Researcher: The target is peptide-methionine (R)-S-oxide reductase, with this sequence: MSDTDATSIDADDLESLTDEEWRDRLSEEEYRVLRESGTEARFSGEYVDHLPEDGEYRCAACGEVLFDAETKYESGCGWPAFYAAEADSVTTTLDTSHGMRRTEVRCASCDSHLGHVFDDGPEPTGKRFCINSVAMEYDEE

The starting minibinder is: QLERLREVERTMEINDELLNDFDRYILIHNVFEMVFGEVTPEREREFLAFSDHVFEKYGRENGVLPGQKVIHKDFFAFIIKEMEKYILSQ

Predicted structure:
């Protein structure tokens, strides 16, 4: 049976990866945030004060483009903030549990936890995506 | 504002679950909006200052290091107490 396992796992099948396979692909902190819905400490992230003119922020788990550098801005919240995501790159889920209203943002491709979105953002969208730095990799190209 | 704060205190669902830093930020944000309403540019600076104060003071008083989780009901009670002081100081 093990001898018939010749097919490689397709990168497009990231949604089918087991927790152990994710642990092998990701650093401990990446796994905690992306797969266990953790958060990095406030103001601790690599990209909190990062405001490049060009480039993209990709999902650290799967590499899909999530945010354009042009949409990043300084919000003062303690995490990287964007006023818009790439079209169809994220999904959102409103959660009113625990006496809080919060809207979780996940990568649409691999379903990894990224952060949260608020409706108090700037023009043109009115949105504020607060995203963990560890959930992203900046690509200056 | 005190009356709204008492309404928040009476109606907010609380529990013993652990809150990470985002959860704490969101909870402070929710309470602030329920008490003061719409966040204007001037209110945003007040919110951020209040949020920073709550994080710093709670961490100092309870030995909570950056990134450590806190208990929802304890942190909520602390927010209510600090918000009351803030309102009364104005």

Modeller: Every structure and every effect on binding described here comes from computation rather than measurement.

Researcher: What does the replacement E17→S do to the binder?

Modeller: It leaves predicted binding about the same. E17, in a binder loop, rests against the target's H98 and hydrogen-bonds to it, whereas serine has no lasting contact with the target. That interaction seems dispensable, and the starting design remains the running best.

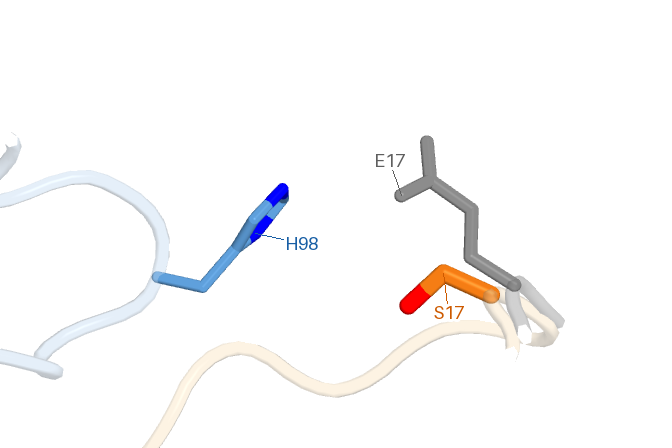
E17→S beside target H98, with the old side chain in gray, the new one in orange and target residues in blue. Throughout, dashed lines are the polar contacts of just the one model drawn; the text follows the consensus of the predictions, so the two can differ.

Researcher: What about M12→S, also in a loop?

Modeller: This candidate is a far better predicted binder and becomes the running best. Serine gives up methionine's contact with target G99, but binder E13 now meets G99, while binder L19 and D23 settle against target M100. Binder F22 loses target N132. Removing the bulky side chain may let neighboring residues fit more closely around this target loop.

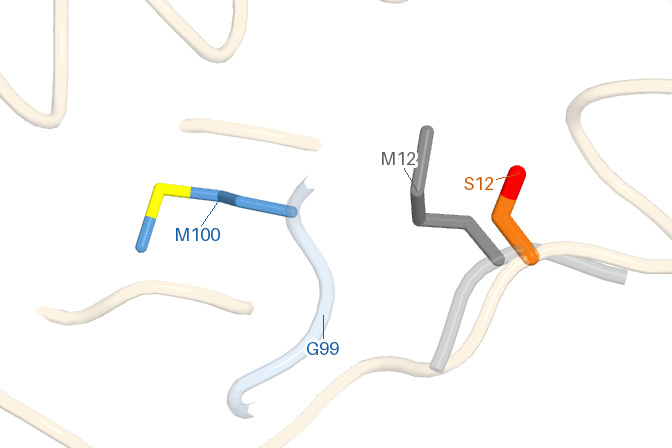
M12→S with target G99 and M100.

Researcher: How does S51→R in helix 3 fare?

Modeller: It is predicted to weaken binding greatly and is dropped. Serine only grazes the target's R42. With arginine, the binder cannot be placed reliably, so there are no new contacts to interpret. Crowding or repulsion near R42 is plausible but remains a guess.

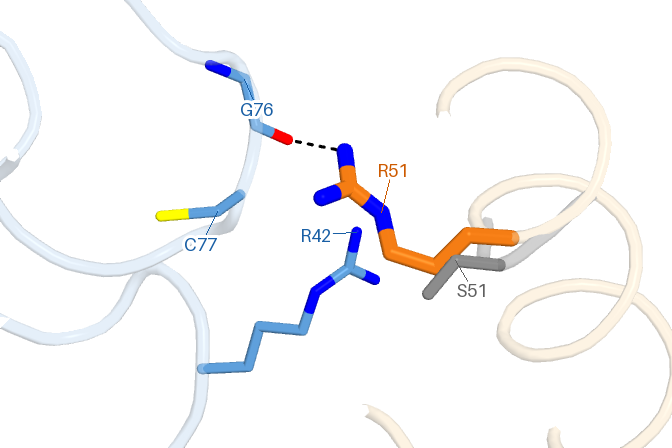
S51→R with target R42, G76 and C77.

Researcher: And Y25→I in helix 2?

Modeller: That makes a poorer predicted binder, so it is set aside. Tyrosine lies against the target's C77, W79, F118 and R128, and hydrogen-bonds to R128. Isoleucine reaches only W79. Despite some new contacts elsewhere, the shorter, nonpolar side chain probably sacrifices too much, including that hydrogen bond.

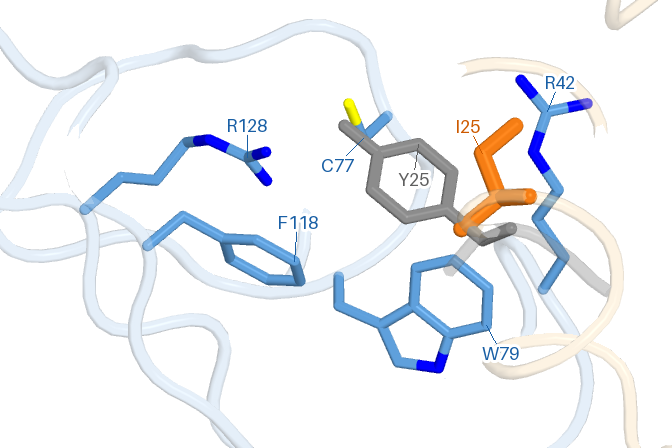
Y25→I with target R42, C77, W79, F118 and R128.

Researcher: What happens with E44→D in helix 3?

Modeller: Predicted binding weakens sharply, and the running best stands. Glutamate just brushes the target's S75 and D120, while aspartate puts its negative charge close to that of D120. Repulsion is a likely cost, and binder I26 also loses its contact with target F118.

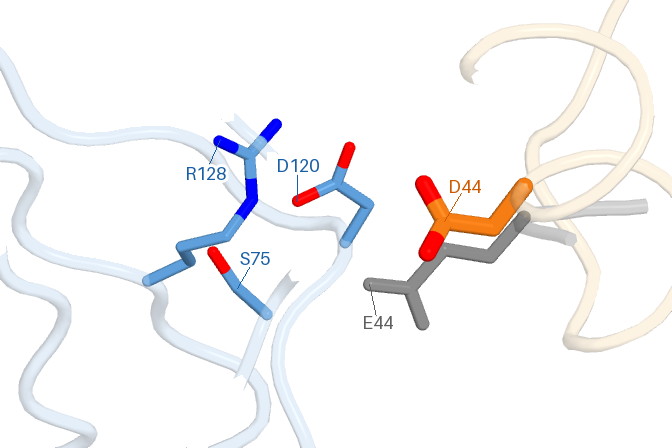
E44→D with target S75, D120 and R128.

Researcher: What about D52→G, along the same helix?

Modeller: The candidate is a poorer predicted binder, so D52 stays. Aspartate forms a salt bridge with the target's R42, which glycine hardly reaches. Losing the charge pair is the simplest explanation, though glycine also tends to destabilize helices.

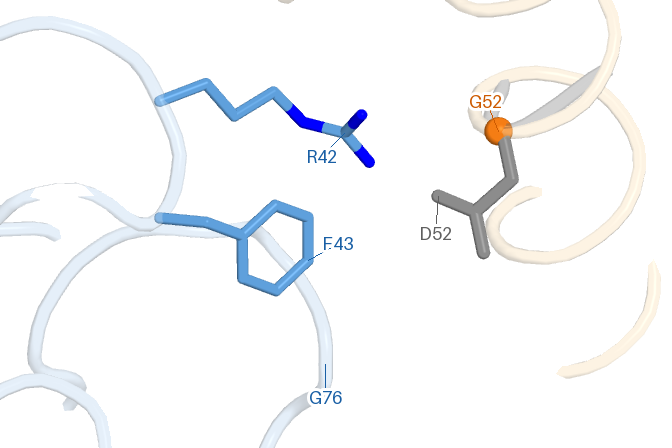
D52→G with target R42, F43 and G76.

Researcher: How does E44→K compare with the running best?

Modeller: It is a far poorer predicted binder and is not kept. Unlike the loosely touching glutamate, lysine lies against target D120, but its positive charge comes close to target R128. With opposite charges neighboring each other on the target, reversing the binder's charge apparently just moves the repulsion.

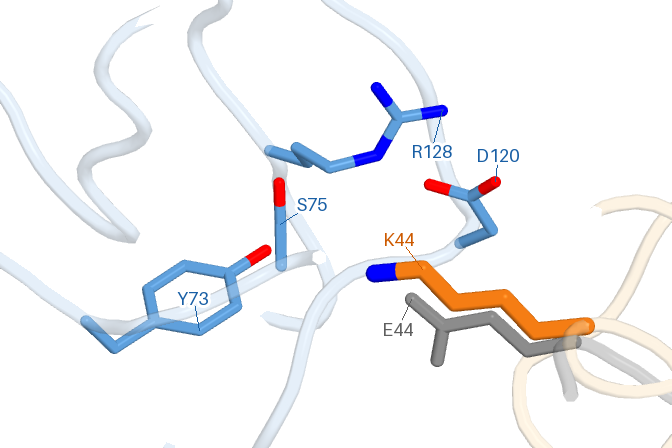
E44→K with target Y73, S75, D120 and R128.

Researcher: What does S51→Y do?

Modeller: It is predicted to weaken binding, so serine stays. Tyrosine goes beyond serine's faint contact, pressing on the target's R42 and C77 and hydrogen-bonding to the C77 backbone. However, binder E13, L19 and N20 lose target G99, M100 and T39, respectively. A large side chain here may shift the binder, buying local contacts at the expense of distant ones.

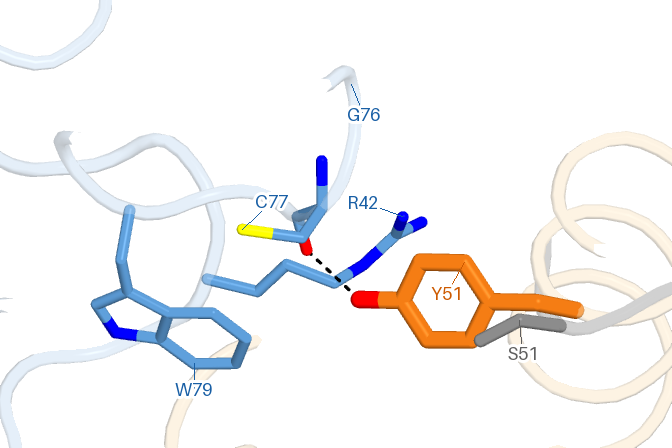
S51→Y with target R42, G76, C77 and W79.

Researcher: And N30→I, back in helix 2?

Modeller: This is a poorer predicted binder and is discarded. Asparagine touches the target's R101 and hydrogen-bonds to its backbone. Isoleucine leans on target M100 instead, and that hydrophobic contact apparently cannot make up for the polar one.

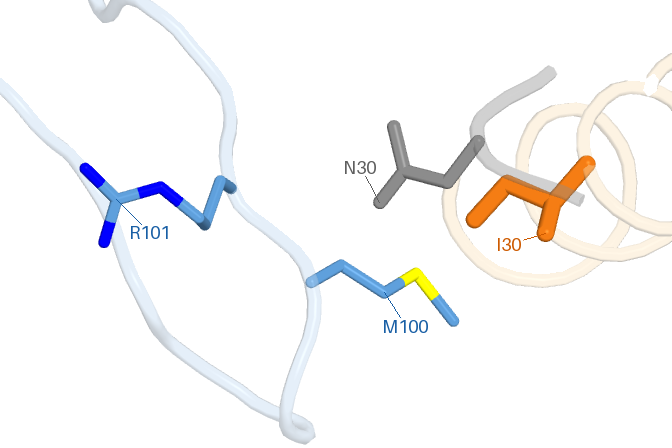
N30→I with target M100 and R101.

Researcher: What about its neighbor, H29→K?

Modeller: Predicted binding is essentially unchanged, and the running best keeps H29. Histidine touches the target's F118 and hydrogen-bonds to its D120. Lysine exchanges these for a salt bridge with D120, which looks like an even trade.

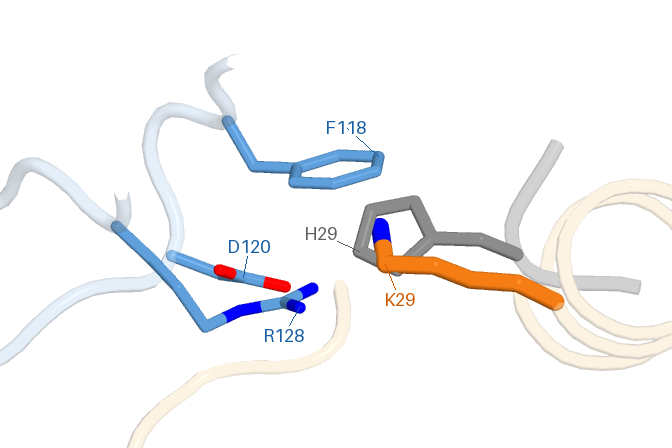
H29→K with target F118, D120 and R128.

Researcher: How does N30→Q fare?

Modeller: It is predicted to weaken binding, so asparagine remains. Glutamine preserves the hydrogen bond to the target's R101 backbone, adds one to the G99 backbone and touches M100, while binder L19 loses M100. These contacts do not readily explain the result, though asparagine's shorter reach may fit better.

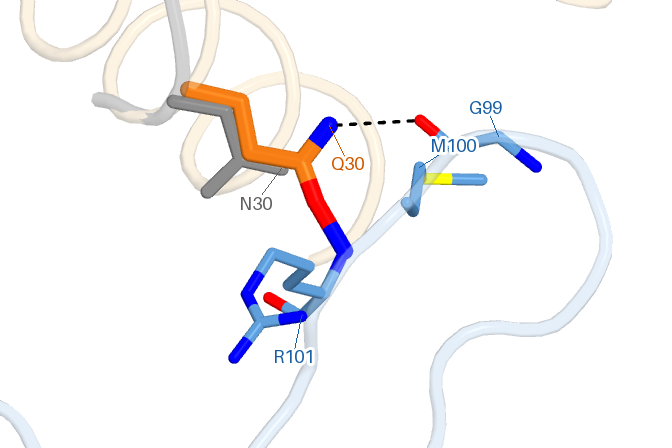
N30→Q with target G99, M100 and R101.

Researcher: What happens with Y25→H?

Modeller: It gives a better predicted binder and joins S12 in the running best. Like tyrosine, histidine touches the target's C77, W79 and F118 and hydrogen-bonds to R128. Binder E44 now forms a salt bridge with R128, and binder L48 reaches C77. The smaller polar ring may preserve the hydrogen bond while making room for helix 3.

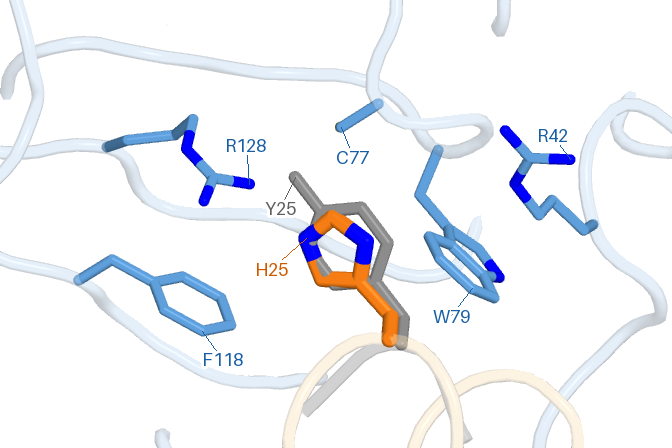
Y25→H with target R42, C77, W79, F118 and R128.

Researcher: And F22→H in the same helix?

Modeller: Predicted binding holds about level, so F22 is retained. Both rings nestle among the target's T39, W79, G115, H116 and C130, and histidine adds a hydrogen bond to H116. The cost of burying a more polar ring may cancel that gain.

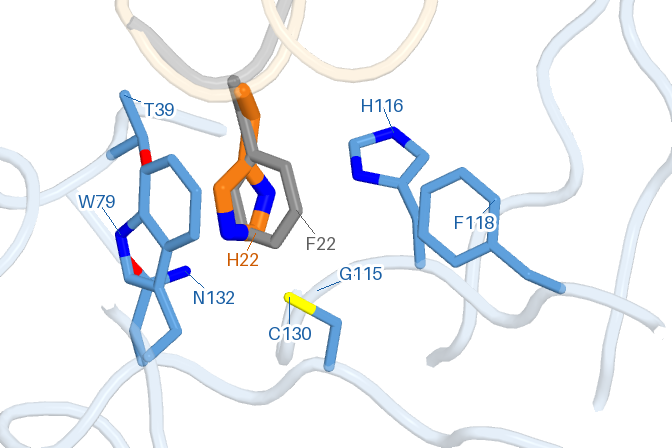
F22→H with target T39, W79, G115, H116, F118, C130 and N132.

Researcher: What does D23→Y do?

Modeller: It is predicted to weaken binding greatly and is dropped. Aspartate touches the target's M100 and forms a salt bridge with R102. Tyrosine hydrogen-bonds to target D95 and lies along S97, H98 and M100, but loses the bridge. The broader contact seems a poor substitute for that charge pair.

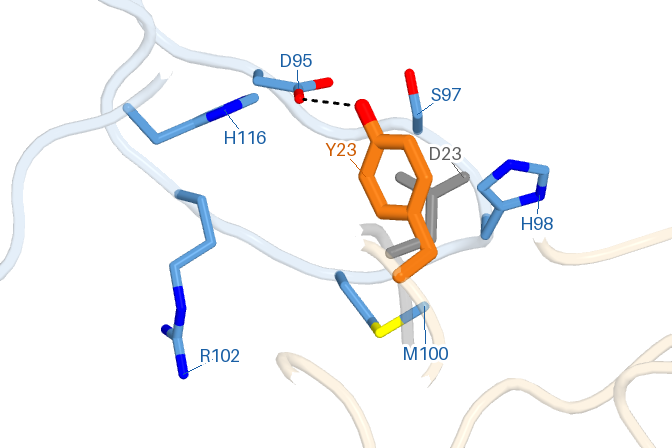
D23→Y with target D95, S97, H98, M100, R102 and H116.

Researcher: What about D23→V?

Modeller: That candidate is a much poorer predicted binder too, so D23 stays. Valine keeps the contact with target M100 but cannot pair with target R102. Since a small and a large uncharged side chain both fare badly, the missing charge is the likely common cause.

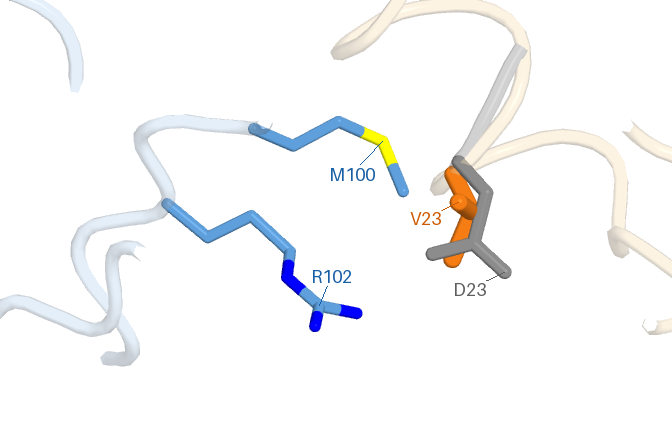
D23→V with target M100 and R102.

Researcher: How does E44→Y fare?

Modeller: It is predicted to strengthen binding and is carried forward. In the running best, glutamate bridges to target R128 but sits near the like charge of target D120. Tyrosine rests against both, along with target S75, and hydrogen-bonds to the S75 backbone. A neutral ring may suit this mixed-charge patch because it repels neither residue.

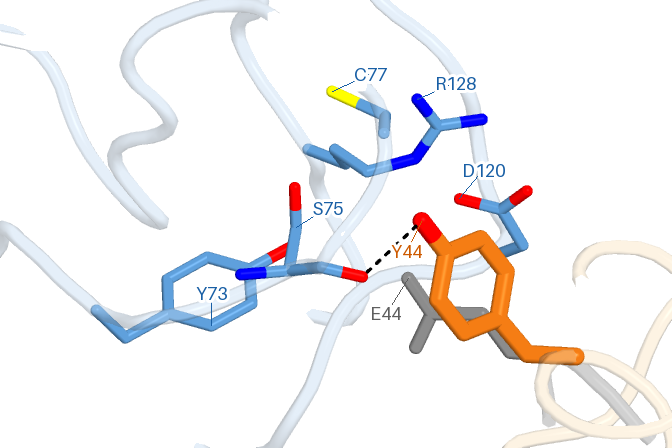
E44→Y with target Y73, S75, C77, D120 and R128.

Researcher: And H25→F?

Modeller: It makes a far poorer predicted binder, so histidine stays. Histidine here touches the target's W79 and F118 and hydrogen-bonds to R128, whereas phenylalanine meets only C77 and W79. Taken with isoleucine, this suggests that the position needs a hydrogen-bonding partner for R128, which a plain hydrocarbon ring cannot supply.

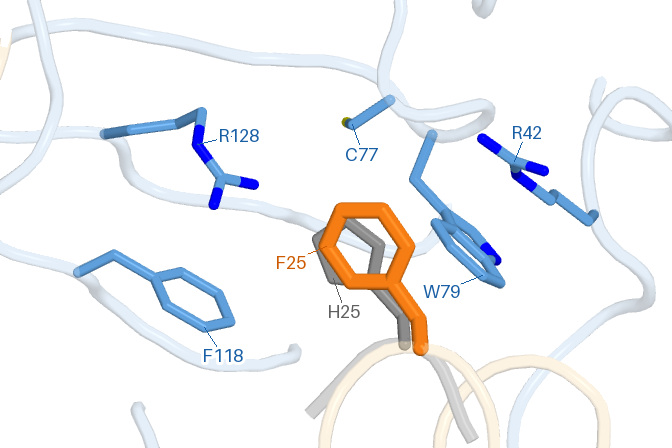
H25→F with target R42, C77, W79, F118 and R128.

Researcher: Which design comes out best overall?

Modeller: The one combining M12→S, Y25→H and E44→Y, a far better predicted binder than the start. Its sequence is: QLERLREVERTSEINDELLNDFDRHILIHNVFEMVFGEVTPERYREFLAFSDHVFEKYGRENGVLPGQKVIHKDFFAFIIKEMEKYILSQ

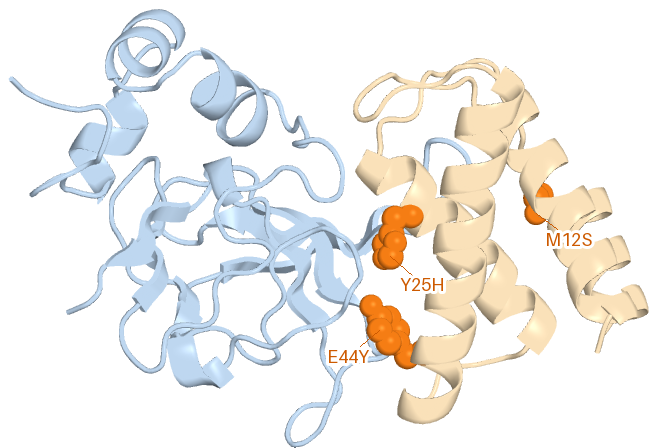
The whole final complex, with the target in pale blue, the binder in pale orange and side chains that differ from the start as orange spheres.

Researcher: So what does this target want from a binder?

Modeller: The predictions favor an interface centered on helix 2. Binder position 22 takes a ring, phenylalanine or histidine, against target W79 and H116. Position 23 prefers aspartate opposite target R102, and position 25 a compact polar ring that hydrogen-bonds to target R128. Histidine or lysine at 29 can engage target D120, while asparagine at 30 suits the target's R101 backbone.

On helix 3, they favor neutral tyrosine at 44, small serine at 51 and aspartate at 52 to pair with target R42. In the loop, serine is preferred to methionine at 12, and 17 tolerates losing its contact.

They argue against removing the salt bridges at 23 and 52, placing nonpolar side chains at 25 or 30, lengthening 30, adding bulk at 51, or putting aspartate or lysine at 44. Extra contacts alone do not ensure stronger predicted binding.